An arginine on a strand of the target, a DUF995 domain-containing protein from Hyphomicrobiales, lies where the heavy and light chains of this antibody Fv both reach the site. Nothing here was measured: all structures and outcomes are computed predictions.

Target sequence: MTILTKDMLAIIMIGTTHVVDMGGKSAFVHYETADRAHMLLPDGTRFHGLWTLQDDGYKVEWQDGPTGSWKLDHAPGAIDYVDATGIVRGRISRIDFGDPESLAA

Starting design: VH: QVQLVQSGAEVKKPGASVKVSCKASGYTFTNYIIHWVRQAPGQGLEWMGYINIRFGVTNYHQNFKDRVTMTRDTSISTAYMELSRLRSDDTAVYYCARIDTRNIKNRGLDPWGQGTTVTVSS VL: DIVMSQSPSSLSASVGDRVTITCKSSQSFSYFFSDSNDLAWYQQKPGKSPKLLIYWFEPFNSGVPDRFSGSGSGTDFTLTISSLQPEDFATYYCQQFSEKVTFGQGTKLEIK

Co-folded model of the target and the binder:
Amino acid sequence: MTILTKDMLAIIMIGTTHVVDMGGKSAFVHYETADRAHMLLPDGTRFHGLWTLQDDGYKVEWQDGPTGSWKLDHAPGAIDYVDATGIVRGRISRIDFGDPESLAA
Amino acid sequence: QVQLVQSGAEVKKPGASVKVSCKASGYTFTNYIIHWVRQAPGQGLEWMGYINIRFGVTNYHQNFKDRVTMTRDTSISTAYMELSRLRSDDTAVYYCARIDTRNIKNRGLDPWGQGTTVTVSS
Amino acid sequence: DIVMSQSPSSLSASVGDRVTITCKSSQSFSYFFSDSNDLAWYQQKPGKSPKLLIYWFEPFNSGVPDRFSGSGSGTDFTLTISSLQPEDFATYYCQQFSEKVTFGQGTKLEIK
Repeated sequence: MTILTKDMLAIIMIGTTHVVDMGGKSAFVHYETADRAHMLLPDGTRFHGLWTLQDDGYKVEWQDGPTGSWKLDHAPGAIDYVDATGIVRGRISRIDFGDPESLAA
Repeated sequence: QVQLVQSGAEVKKPGASVKVSCKASGYTFTNYIIHWVRQAPGQGLEWMGYINIRFGVTNYHQNFKDRVTMTRDTSISTAYMELSRLRSDDTAVYYCARIDTRNIKNRGLDPWGQGTTVTVSS
Repeated sequence: DIVMSQSPSSLSASVGDRVTITCKSSQSFSYFFSDSNDLAWYQQKPGKSPKLLIYWFEPFNSGVPDRFSGSGSGTDFTLTISSLQPEDFATYYCQQFSEKVTFGQGTKLEIK
């Protein structure tokens, strides 16, 4: 298992949408630019925010929402979102190029 | 078989320190978080803090922050909790328990250690 | 800290009864990606370590009898024992896990 570094994160995040399994429900996170992100939660709640790559993770500030500090952890067959406590909160089920869910609109 | 086996009972005087060990077996120690929880006689469960074994990151309850240190030794699959400046109201059973950091469907404390009784008396 | 207020503090019931125990949090929980909250219920028999019984609303594993279930939303959560058995004599705790952990104060269940 390997925590993804800044360069690896840039490659798999910028310009993509992650579909994230949260134990039977999915969230969608679109990393529009190197500093803008958008999220759609399973209950239909939407967030827009600013994110910043770190050496081995990223921080995000959602407008009118939470702030977060995340790492992505790679294992065979899995890339996991790991919170500040070290708990896996989501597992990537699909990475799409672009913004197929129109999250940036 | 997954097990957490704790060190034996301790009797301490006020002002001393105690260090309780929690030895893990039957699973990959570094993939988990170890929590420490105590229970005073006749009382409920009181969370003290945790250590993430993989990253060494700790988080302590404010009531213990200045007196508790949680560590681990991955070479022997053992977590430790040390409580300093003991008082009589620190008399309790101290438990370790783990959380699976990778199971996105079920993240409760399982298993628990058998408990370590610490008695603080003059 | 998120406070977990559990009620009743104790109760007595007969074998076969339906029993409910409630737990109220001081903040709403979220199941969603951006929040790090978990809810669990534990059973503790006298002189024993607690045992994980329910994670959110379902038995932790197949070793937990089907008579145990969880429910709730927002800030109000309930543990239900659908048909009380003699071996269910114990103290029950709810627990939340976010950045920190908080337990309810416990409910002592006595069998008549």

Binder residues carry HC or LC for their chain, and residues without a prefix belong to the target. Numbering runs sequentially along each chain and follows no antibody scheme. The arginine is Arg89, and at the start it forms a salt bridge with LC Asp38. The heavy chain covers the neighboring loop from Thr85 to Val88 and reaches Asp73 and Asp80, while CDR-L1 meets a hydrophobic patch around Met39 and Trp70.

What verdict describes the predicted binding consequence of HC p.Asn52Leu/p.Arg107His? Decline, and a large one. HC Asn52 in CDR-H2 hydrogen-bonds to the Thr85 backbone, while HC Arg107 in CDR-H3 bonds to the Val88 backbone and rests against Ile87. Leucine's side chain cannot hydrogen-bond and histidine has less reach than arginine. Either could matter, but the variant cannot be placed reliably on the target, so its contacts are unknown.

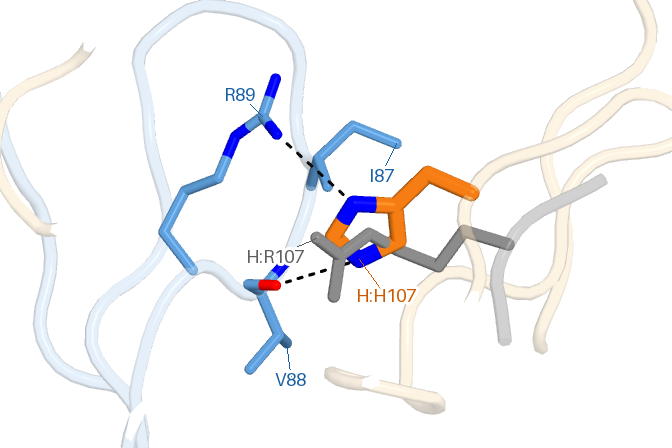
HC p.Arg107His, with the old side chain in gray, the new one in orange, and target residues Ile87, Val88 and Arg89 in blue. Throughout, dashed lines are the polar contacts of just the one model drawn; the description keeps to bonds found in a majority of the models.

Would HC p.Val57Ile/p.Leu109Met help or hurt the modelled interaction? Help, and this becomes the running best. In CDR-H2, HC Ile57 reaches Thr85, where the shorter valine makes no lasting contact. HC position 109 in CDR-H3 stays off the target, and HC Arg107 loses its contact with Ile87. Isoleucine's extra carbon plausibly fills a gap, though the trial does not separate the mutations.

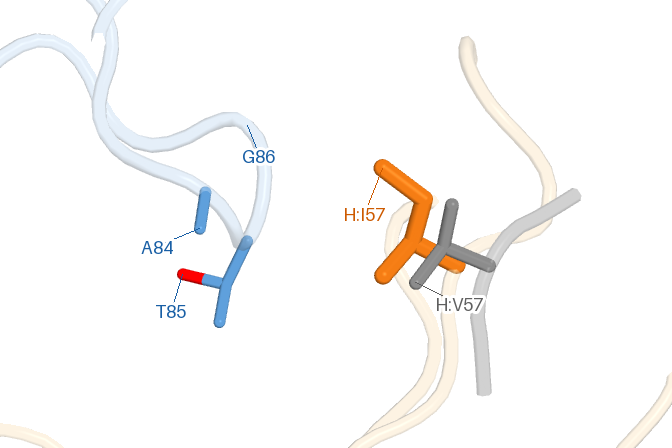
HC p.Val57Ile beside Ala84, Thr85 and Gly86.

Is HC p.Ile99Gln/LC p.Pro59Glu predicted to bind better, worse or the same as the running best? Better, and both mutations are carried forward. HC Gln99 in CDR-H3 grazes Ile87, which the isoleucine does not, while LC position 59 in CDR-L2 remains out of contact. Elsewhere HC Tyr50 gains packing with Ile87, HC Ile104 with Gly90, and LC Phe32 with Pro66. The benefit may be indirect, arising from how the loops settle.

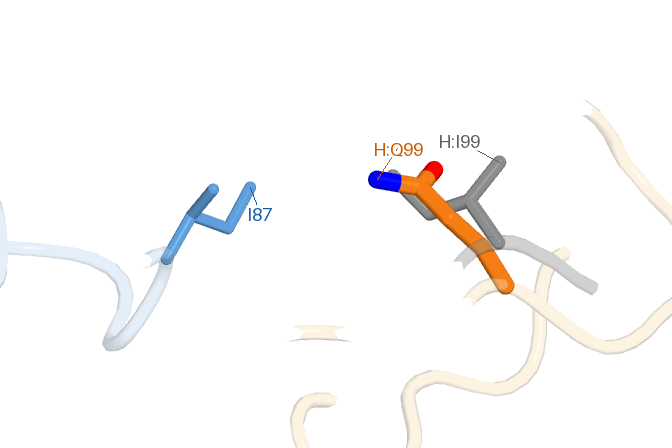
HC p.Ile99Gln beside Ile87.

Does HC p.Asn52Asp/p.Arg107Gln leave predicted binding better or worse? Far worse. In the running best, HC Asn52 bonds to the backbone of Thr85 and Gly86, and HC Arg107 to that of Val88. Aspartate keeps asparagine's shape but loses its hydrogen-bond donor, and glutamine is shorter than arginine and uncharged. Lost backbone bonds are a reasonable guess, but no dependable complex emerges to check it.

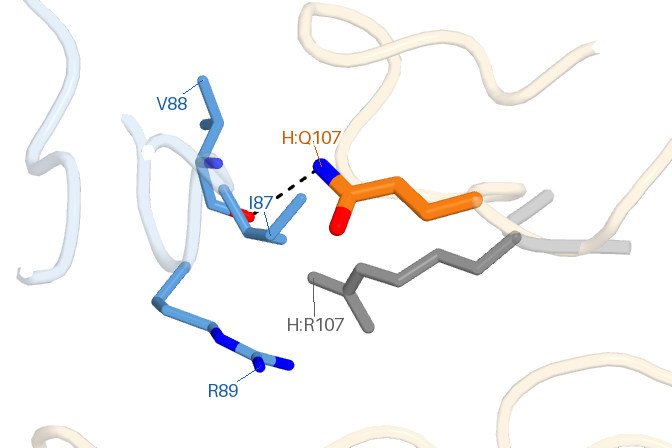
HC p.Arg107Gln with Ile87, Val88 and Arg89.

What does HC p.Asn59Tyr/p.Ile104Trp mean for computed binding? Decline, by a wide margin. HC position 59 in CDR-H2 only brushes Thr85 with either side chain. In CDR-H3, HC Ile104 fits against Met22, Gly23 and Gly90, whereas tryptophan spreads over Asp21, Met22, Gly23 and Arg91. HC Asn52 loses its Thr85 backbone bond and HC Arg102 leaves Val88, suggesting that added bulk displaces neighboring contacts.

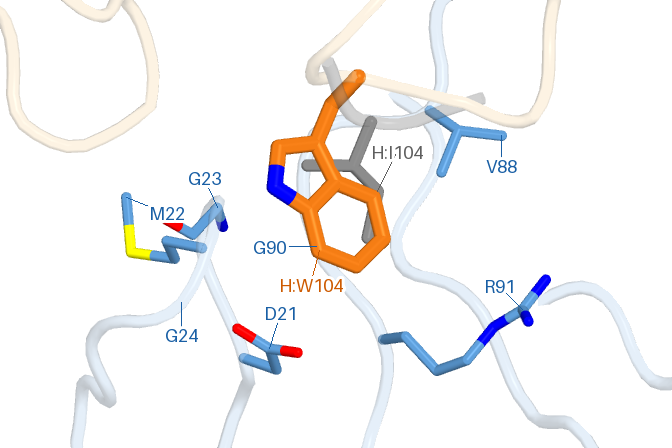
HC p.Ile104Trp among Asp21, Met22, Gly23, Gly90 and Arg91.

Would LC p.Asn61Gln/p.Phe97Tyr be expected to help or hurt? Neither, really, so the running best stands. LC position 61 in CDR-L2 is away from the target. LC Phe97 in CDR-L3 leans on Ile87, a contact the more polar tyrosine gives up. HC Arg107 also loses its Val88 bond, but new packing of HC Ile104 on Arg89 and LC Phe33 on Gly65 may compensate.

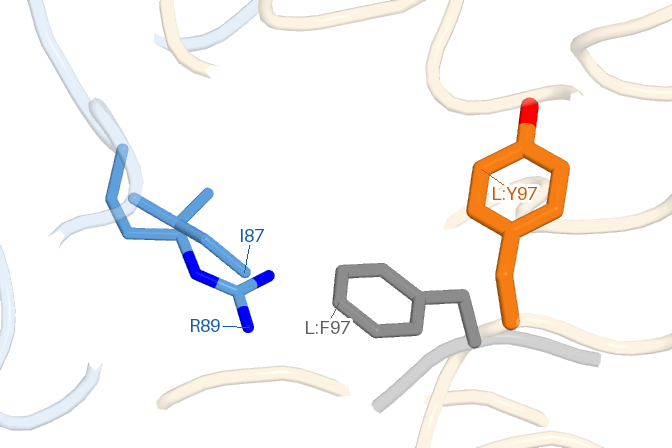
LC p.Phe97Tyr near Ile87 and Arg89.

Is HC p.Arg54Thr/p.Arg102Leu better, worse or the same in predicted binding? Much worse. HC Arg54 in CDR-H2 forms a salt bridge with Asp73, HC Arg102 in CDR-H3 forms one with Asp80, and both lie against Met1. Neither threonine nor leucine can balance those acidic side chains. That is the likely cause, although the variant's position on the target is too uncertain to interpret.

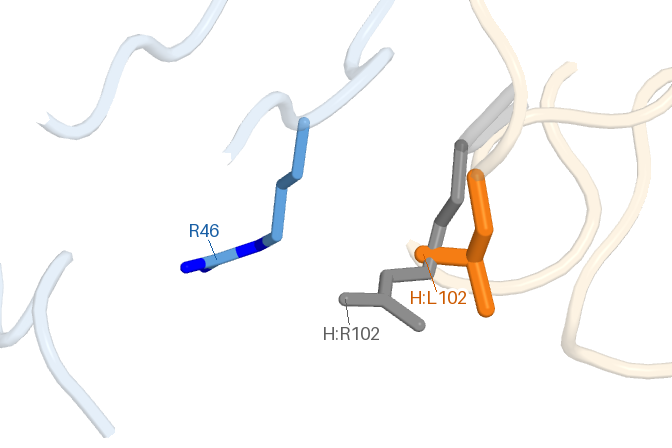
HC p.Arg102Leu with Arg46, the old binder laid onto the new pose.

Does LC p.Asp35Ser/p.Trp56Tyr make modelled binding better or worse? Neither; it looks about equal, and the mutations are not kept. LC Asp35 in CDR-L1 trades its salt bridge with Lys25 for serine's faint contact with Met22. In CDR-L2, either aromatic at LC position 56 just skims Met22 and Gly23. The bridge to Lys25 therefore seems dispensable.

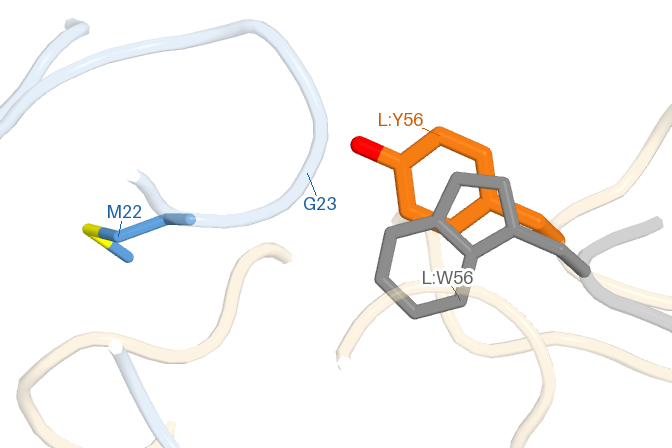
LC p.Trp56Tyr near Met22 and Gly23.

Which word sums up the predicted effect of HC p.Asn52Ser/p.Arg102Asp? Decline, a steep one. The shorter HC Ser52 hardly reaches Thr85 and Gly86, where asparagine makes hydrogen bonds. HC Asp102 sets a negative charge beside Asp80 in place of a salt bridge, and the backbone bond between HC Thr101 and Val88 disappears. Repulsion may be pushing CDR-H3 away while CDR-H2 loosens.

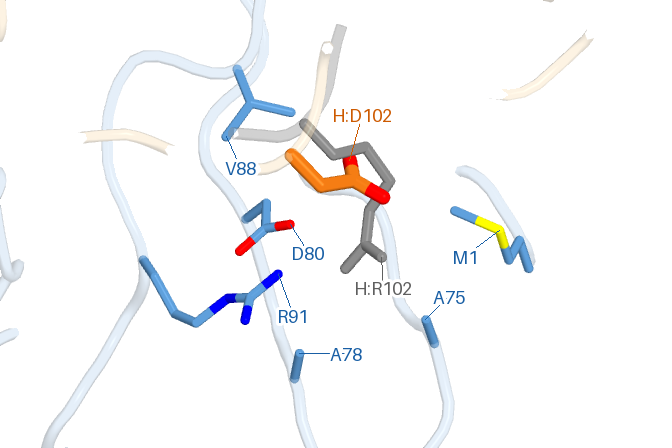
HC p.Arg102Asp with Met1, Asp80, Val88 and Arg91.

Would LC p.Ser34Asp/p.Asp35Gly help or hurt the computed interaction? Help, giving a new running best. Where LC Ser34 only grazes Met22, aspartate settles against it and makes a backbone hydrogen bond with Lys25. LC Gly35 gives up the Lys25 salt bridge. LC Phe32 gains Leu41 and HC Arg107 gains packing with Ile87 and Arg89, although HC Tyr50 loses Thr85 and Ile87. Glycine's flexibility may let CDR-L1 seat itself better, but the credit belongs to the pair.

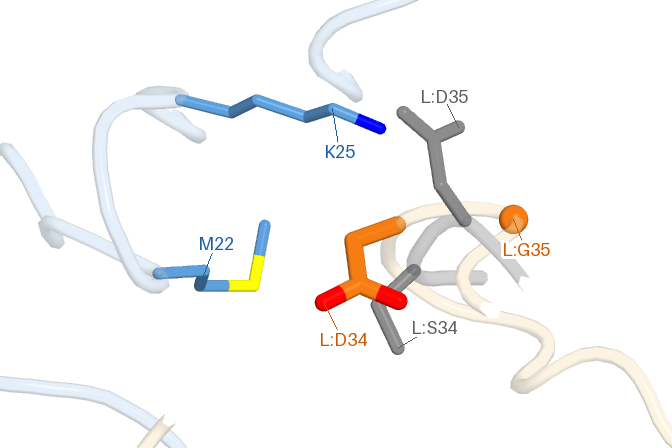
LC p.Ser34Asp/p.Asp35Gly beside Met22 and Lys25.

Is HC p.Ile33Leu/LC p.Asp38Glu expected to bind better, worse or the same? About the same, so it is set aside. HC Ile33 in CDR-H1 sits against Ile87, which leucine touches only lightly. The longer LC Glu38 preserves the salt bridge with Arg89. HC Arg102 loses its backbone bond with Arg91, yet these conservative replacements appear tolerated together.

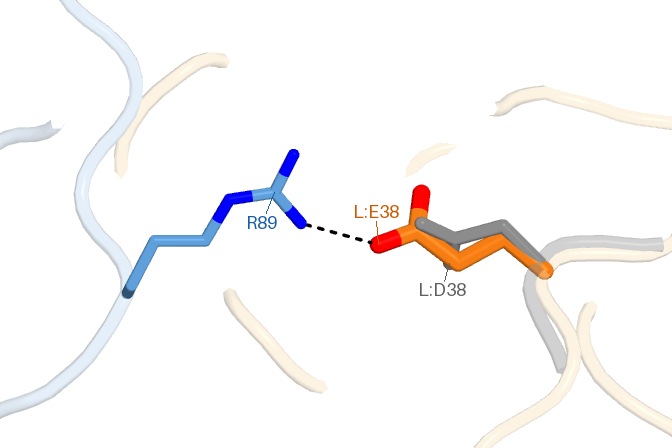
LC p.Asp38Glu with Arg89.

Does LC p.Ser36Arg/p.Phe60Leu leave predicted binding better or worse than the running best? Far worse. LC Ser36 in CDR-L1 has no stable contact at this stage; arginine reaches the Val88 backbone but presses its positive charge against Arg89. LC position 60 in CDR-L2 stays clear of the target. The bonds from HC Asn52 to Thr85, HC Thr101 to Val88 and HC Arg102 to Asp73 all go, so the new arginine may crowd out the heavy chain.

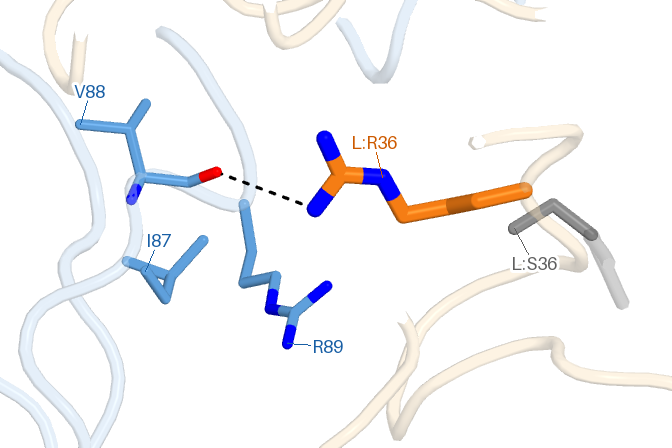
LC p.Ser36Arg with Ile87, Val88 and Arg89.

What, is the modelled consequence of LC p.Phe57Ala/p.Glu58Asp? Decline, and a severe one. Neither CDR-L2 position holds the target before or after, so direct contacts do not explain it. Farther off, HC Arg102 loses its bridge to Asp73. Removing a large ring might weaken the binder's internal support, but that is conjecture.

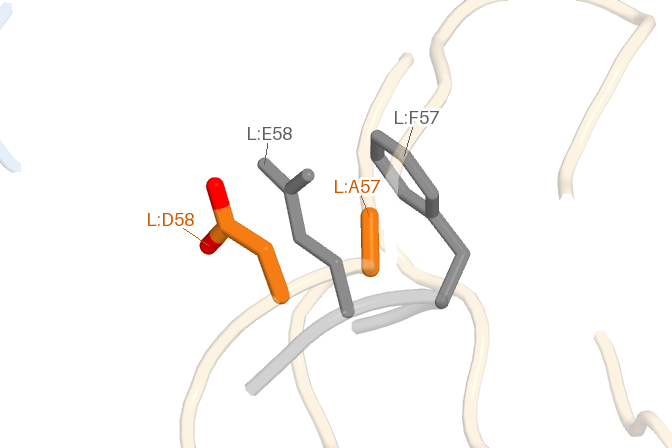
LC p.Phe57Ala/p.Glu58Asp, with no target residue close enough to draw.

Would LC p.Phe33Ile/p.Asp34Trp help or hurt predicted binding? Hurt. LC Phe33 in CDR-L1 nestles among Met39, Leu41, Trp62, Pro66 and Trp70. Isoleucine picks up Phe47 but loses Trp62 and Trp70. LC Trp34 covers Val20, Met22 and Trp70 without the backbone bond to Lys25, and LC Phe32 leaves Leu41. Extra hydrophobic surface apparently does not replace the original fit.

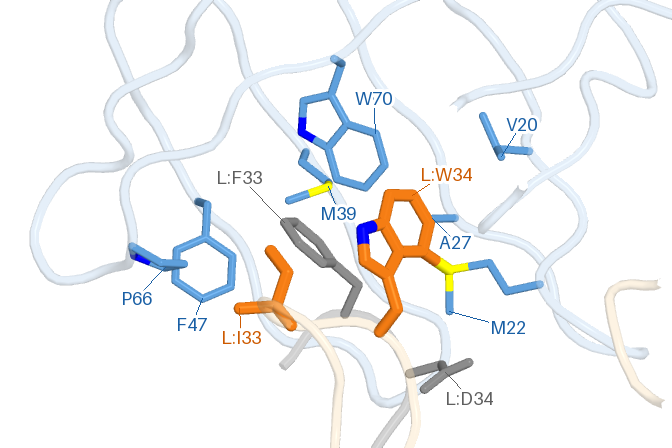
LC p.Phe33Ile/p.Asp34Trp among Val20, Met22, Met39, Phe47, Pro66 and Trp70.

Is HC p.Ile57Tyr/p.Arg107Trp better, worse or the same for computed binding? Worse. HC Tyr57 retains the contact with Thr85, but HC Trp107 keeps neither arginine's packing with Ile87 and Arg89 nor its bond to the Val88 backbone. A slender, flexible hydrogen-bond donor seems to suit this spot better than a rigid ring, even with the like charge of Arg89 nearby.

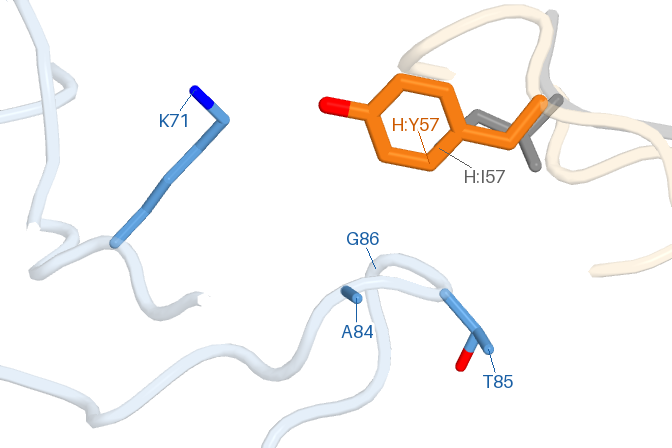
HC p.Ile57Tyr near Lys71, Ala84, Thr85 and Gly86.

Does HC p.Phe55Arg/p.Ile104Val leave expected binding better or worse? Much worse. HC Phe55 in CDR-H2 covers Ile3 and Gly86. Arginine abandons Ile3 and pairs with Asp73, while HC Arg54 loses that same partner. The smaller HC Val104 meets Gly90 and Arg91 but no longer Met22, Val88 or Arg89. The variant seems to sacrifice hydrophobic packing merely to exchange one salt bridge for another.

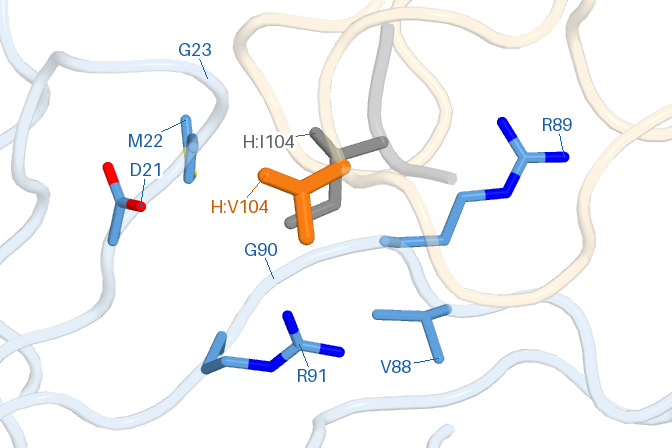
HC p.Ile104Val among Met22, Val88, Arg89, Gly90 and Arg91.

What verdict fits the predicted effect of LC p.Tyr31Phe/p.Phe33Tyr? Decline. In CDR-L1, LC Phe31 keeps tyrosine's contact with Arg89 and adds Trp70. LC Tyr33, however, touches only Phe47 and Pro66, leaving Met39, Leu41, Trp62 and Trp70. A hydroxyl is costly to bury among nonpolar side chains, which may explain the shift. HC Arg102 also loses Asp73.

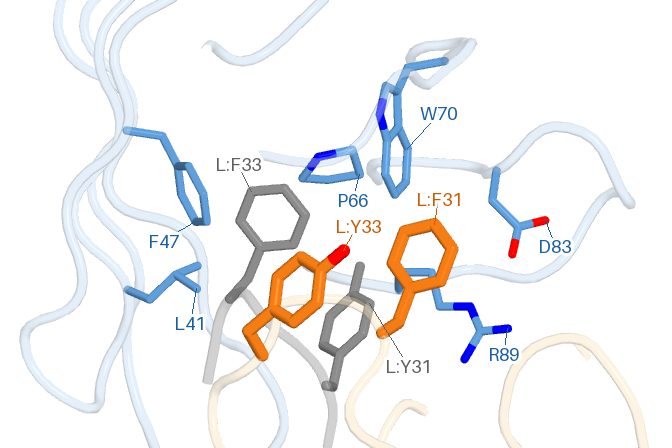
LC p.Tyr31Phe/p.Phe33Tyr with Leu41, Phe47, Pro66, Trp70 and Arg89, the old binder laid onto the new pose.

Would HC p.Arg54Met/p.Arg102Asp help or hurt the modelled interaction? Hurt, badly. HC Met54 loses touch with the target, and HC Asp102 retains only the backbone bond with Arg91. The salt bridges to Asp73 and Asp80 are gone, as is the packing of HC Arg102 on Met1 and Val88. As in the earlier trials at these positions, the acidic patch appears to need positive partners.

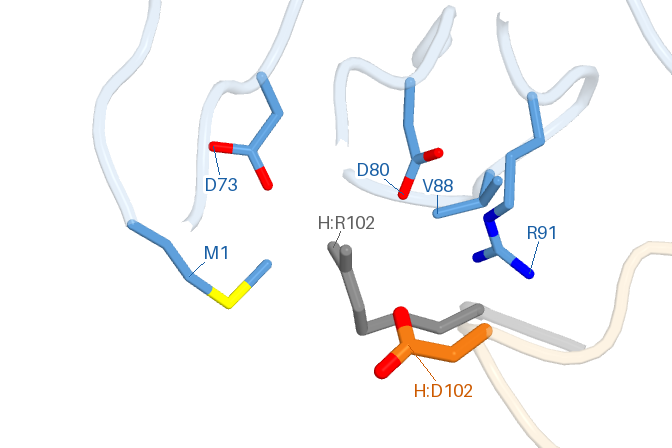
HC p.Arg102Asp with Met1, Asp73, Asp80, Val88 and Arg91.

The best design overall carries HC p.Val57Ile/p.Ile99Gln/p.Leu109Met and LC p.Ser34Asp/p.Asp35Gly/p.Pro59Glu. It is predicted to bind far better than the start, with a confidently modelled interface.

Final design: VH: QVQLVQSGAEVKKPGASVKVSCKASGYTFTNYIIHWVRQAPGQGLEWMGYINIRFGITNYHQNFKDRVTMTRDTSISTAYMELSRLRSDDTAVYYCARQDTRNIKNRGMDPWGQGTTVTVSS VL: DIVMSQSPSSLSASVGDRVTITCKSSQSFSYFFDGSNDLAWYQQKPGKSPKLLIYWFEEFNSGVPDRFSGSGSGTDFTLTISSLQPEDFATYYCQQFSEKVTFGQGTKLEIK

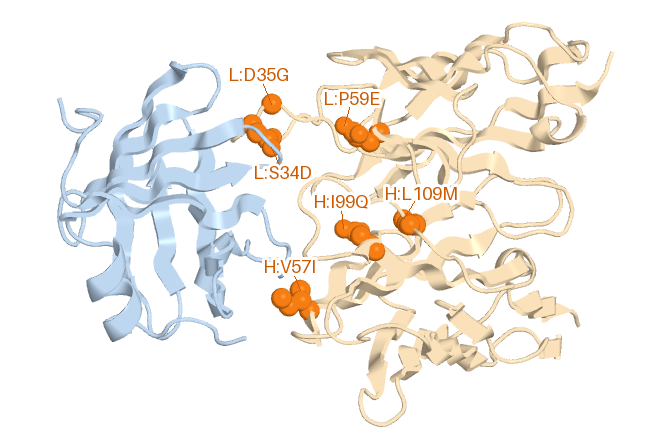
The whole final complex, with the target in pale blue, the binder in pale orange, and side chains that differ from the start as orange spheres.

The predictions favor a binder that follows the target's backbone from Thr85 to Arg91, with hydrogen bonds from the side chains of HC Asn52 and HC Arg107 and the backbone of HC Thr101. They favor arginines at HC positions 54 and 102 facing Asp73 and Asp80, and an acidic residue at LC position 38 facing Arg89. Nonpolar side chains fare best when matched in size: HC Ile57 on Thr85, HC Phe55 on Ile3, HC Ile104 between Met22 and Val88, and LC Phe32 and LC Phe33 on the hydrophobic patch, followed in their loop by aspartate and glycine.

The predictions disfavor negative charge beside Asp80, a further arginine crowding Arg89, a larger or smaller residue at HC position 104, and a polar or nonaromatic replacement for LC Phe33. Residues off the interface, such as LC Phe57 and LC Glu58, are not necessarily free to change. Because every trial pairs its mutations, these preferences for single positions remain inferences.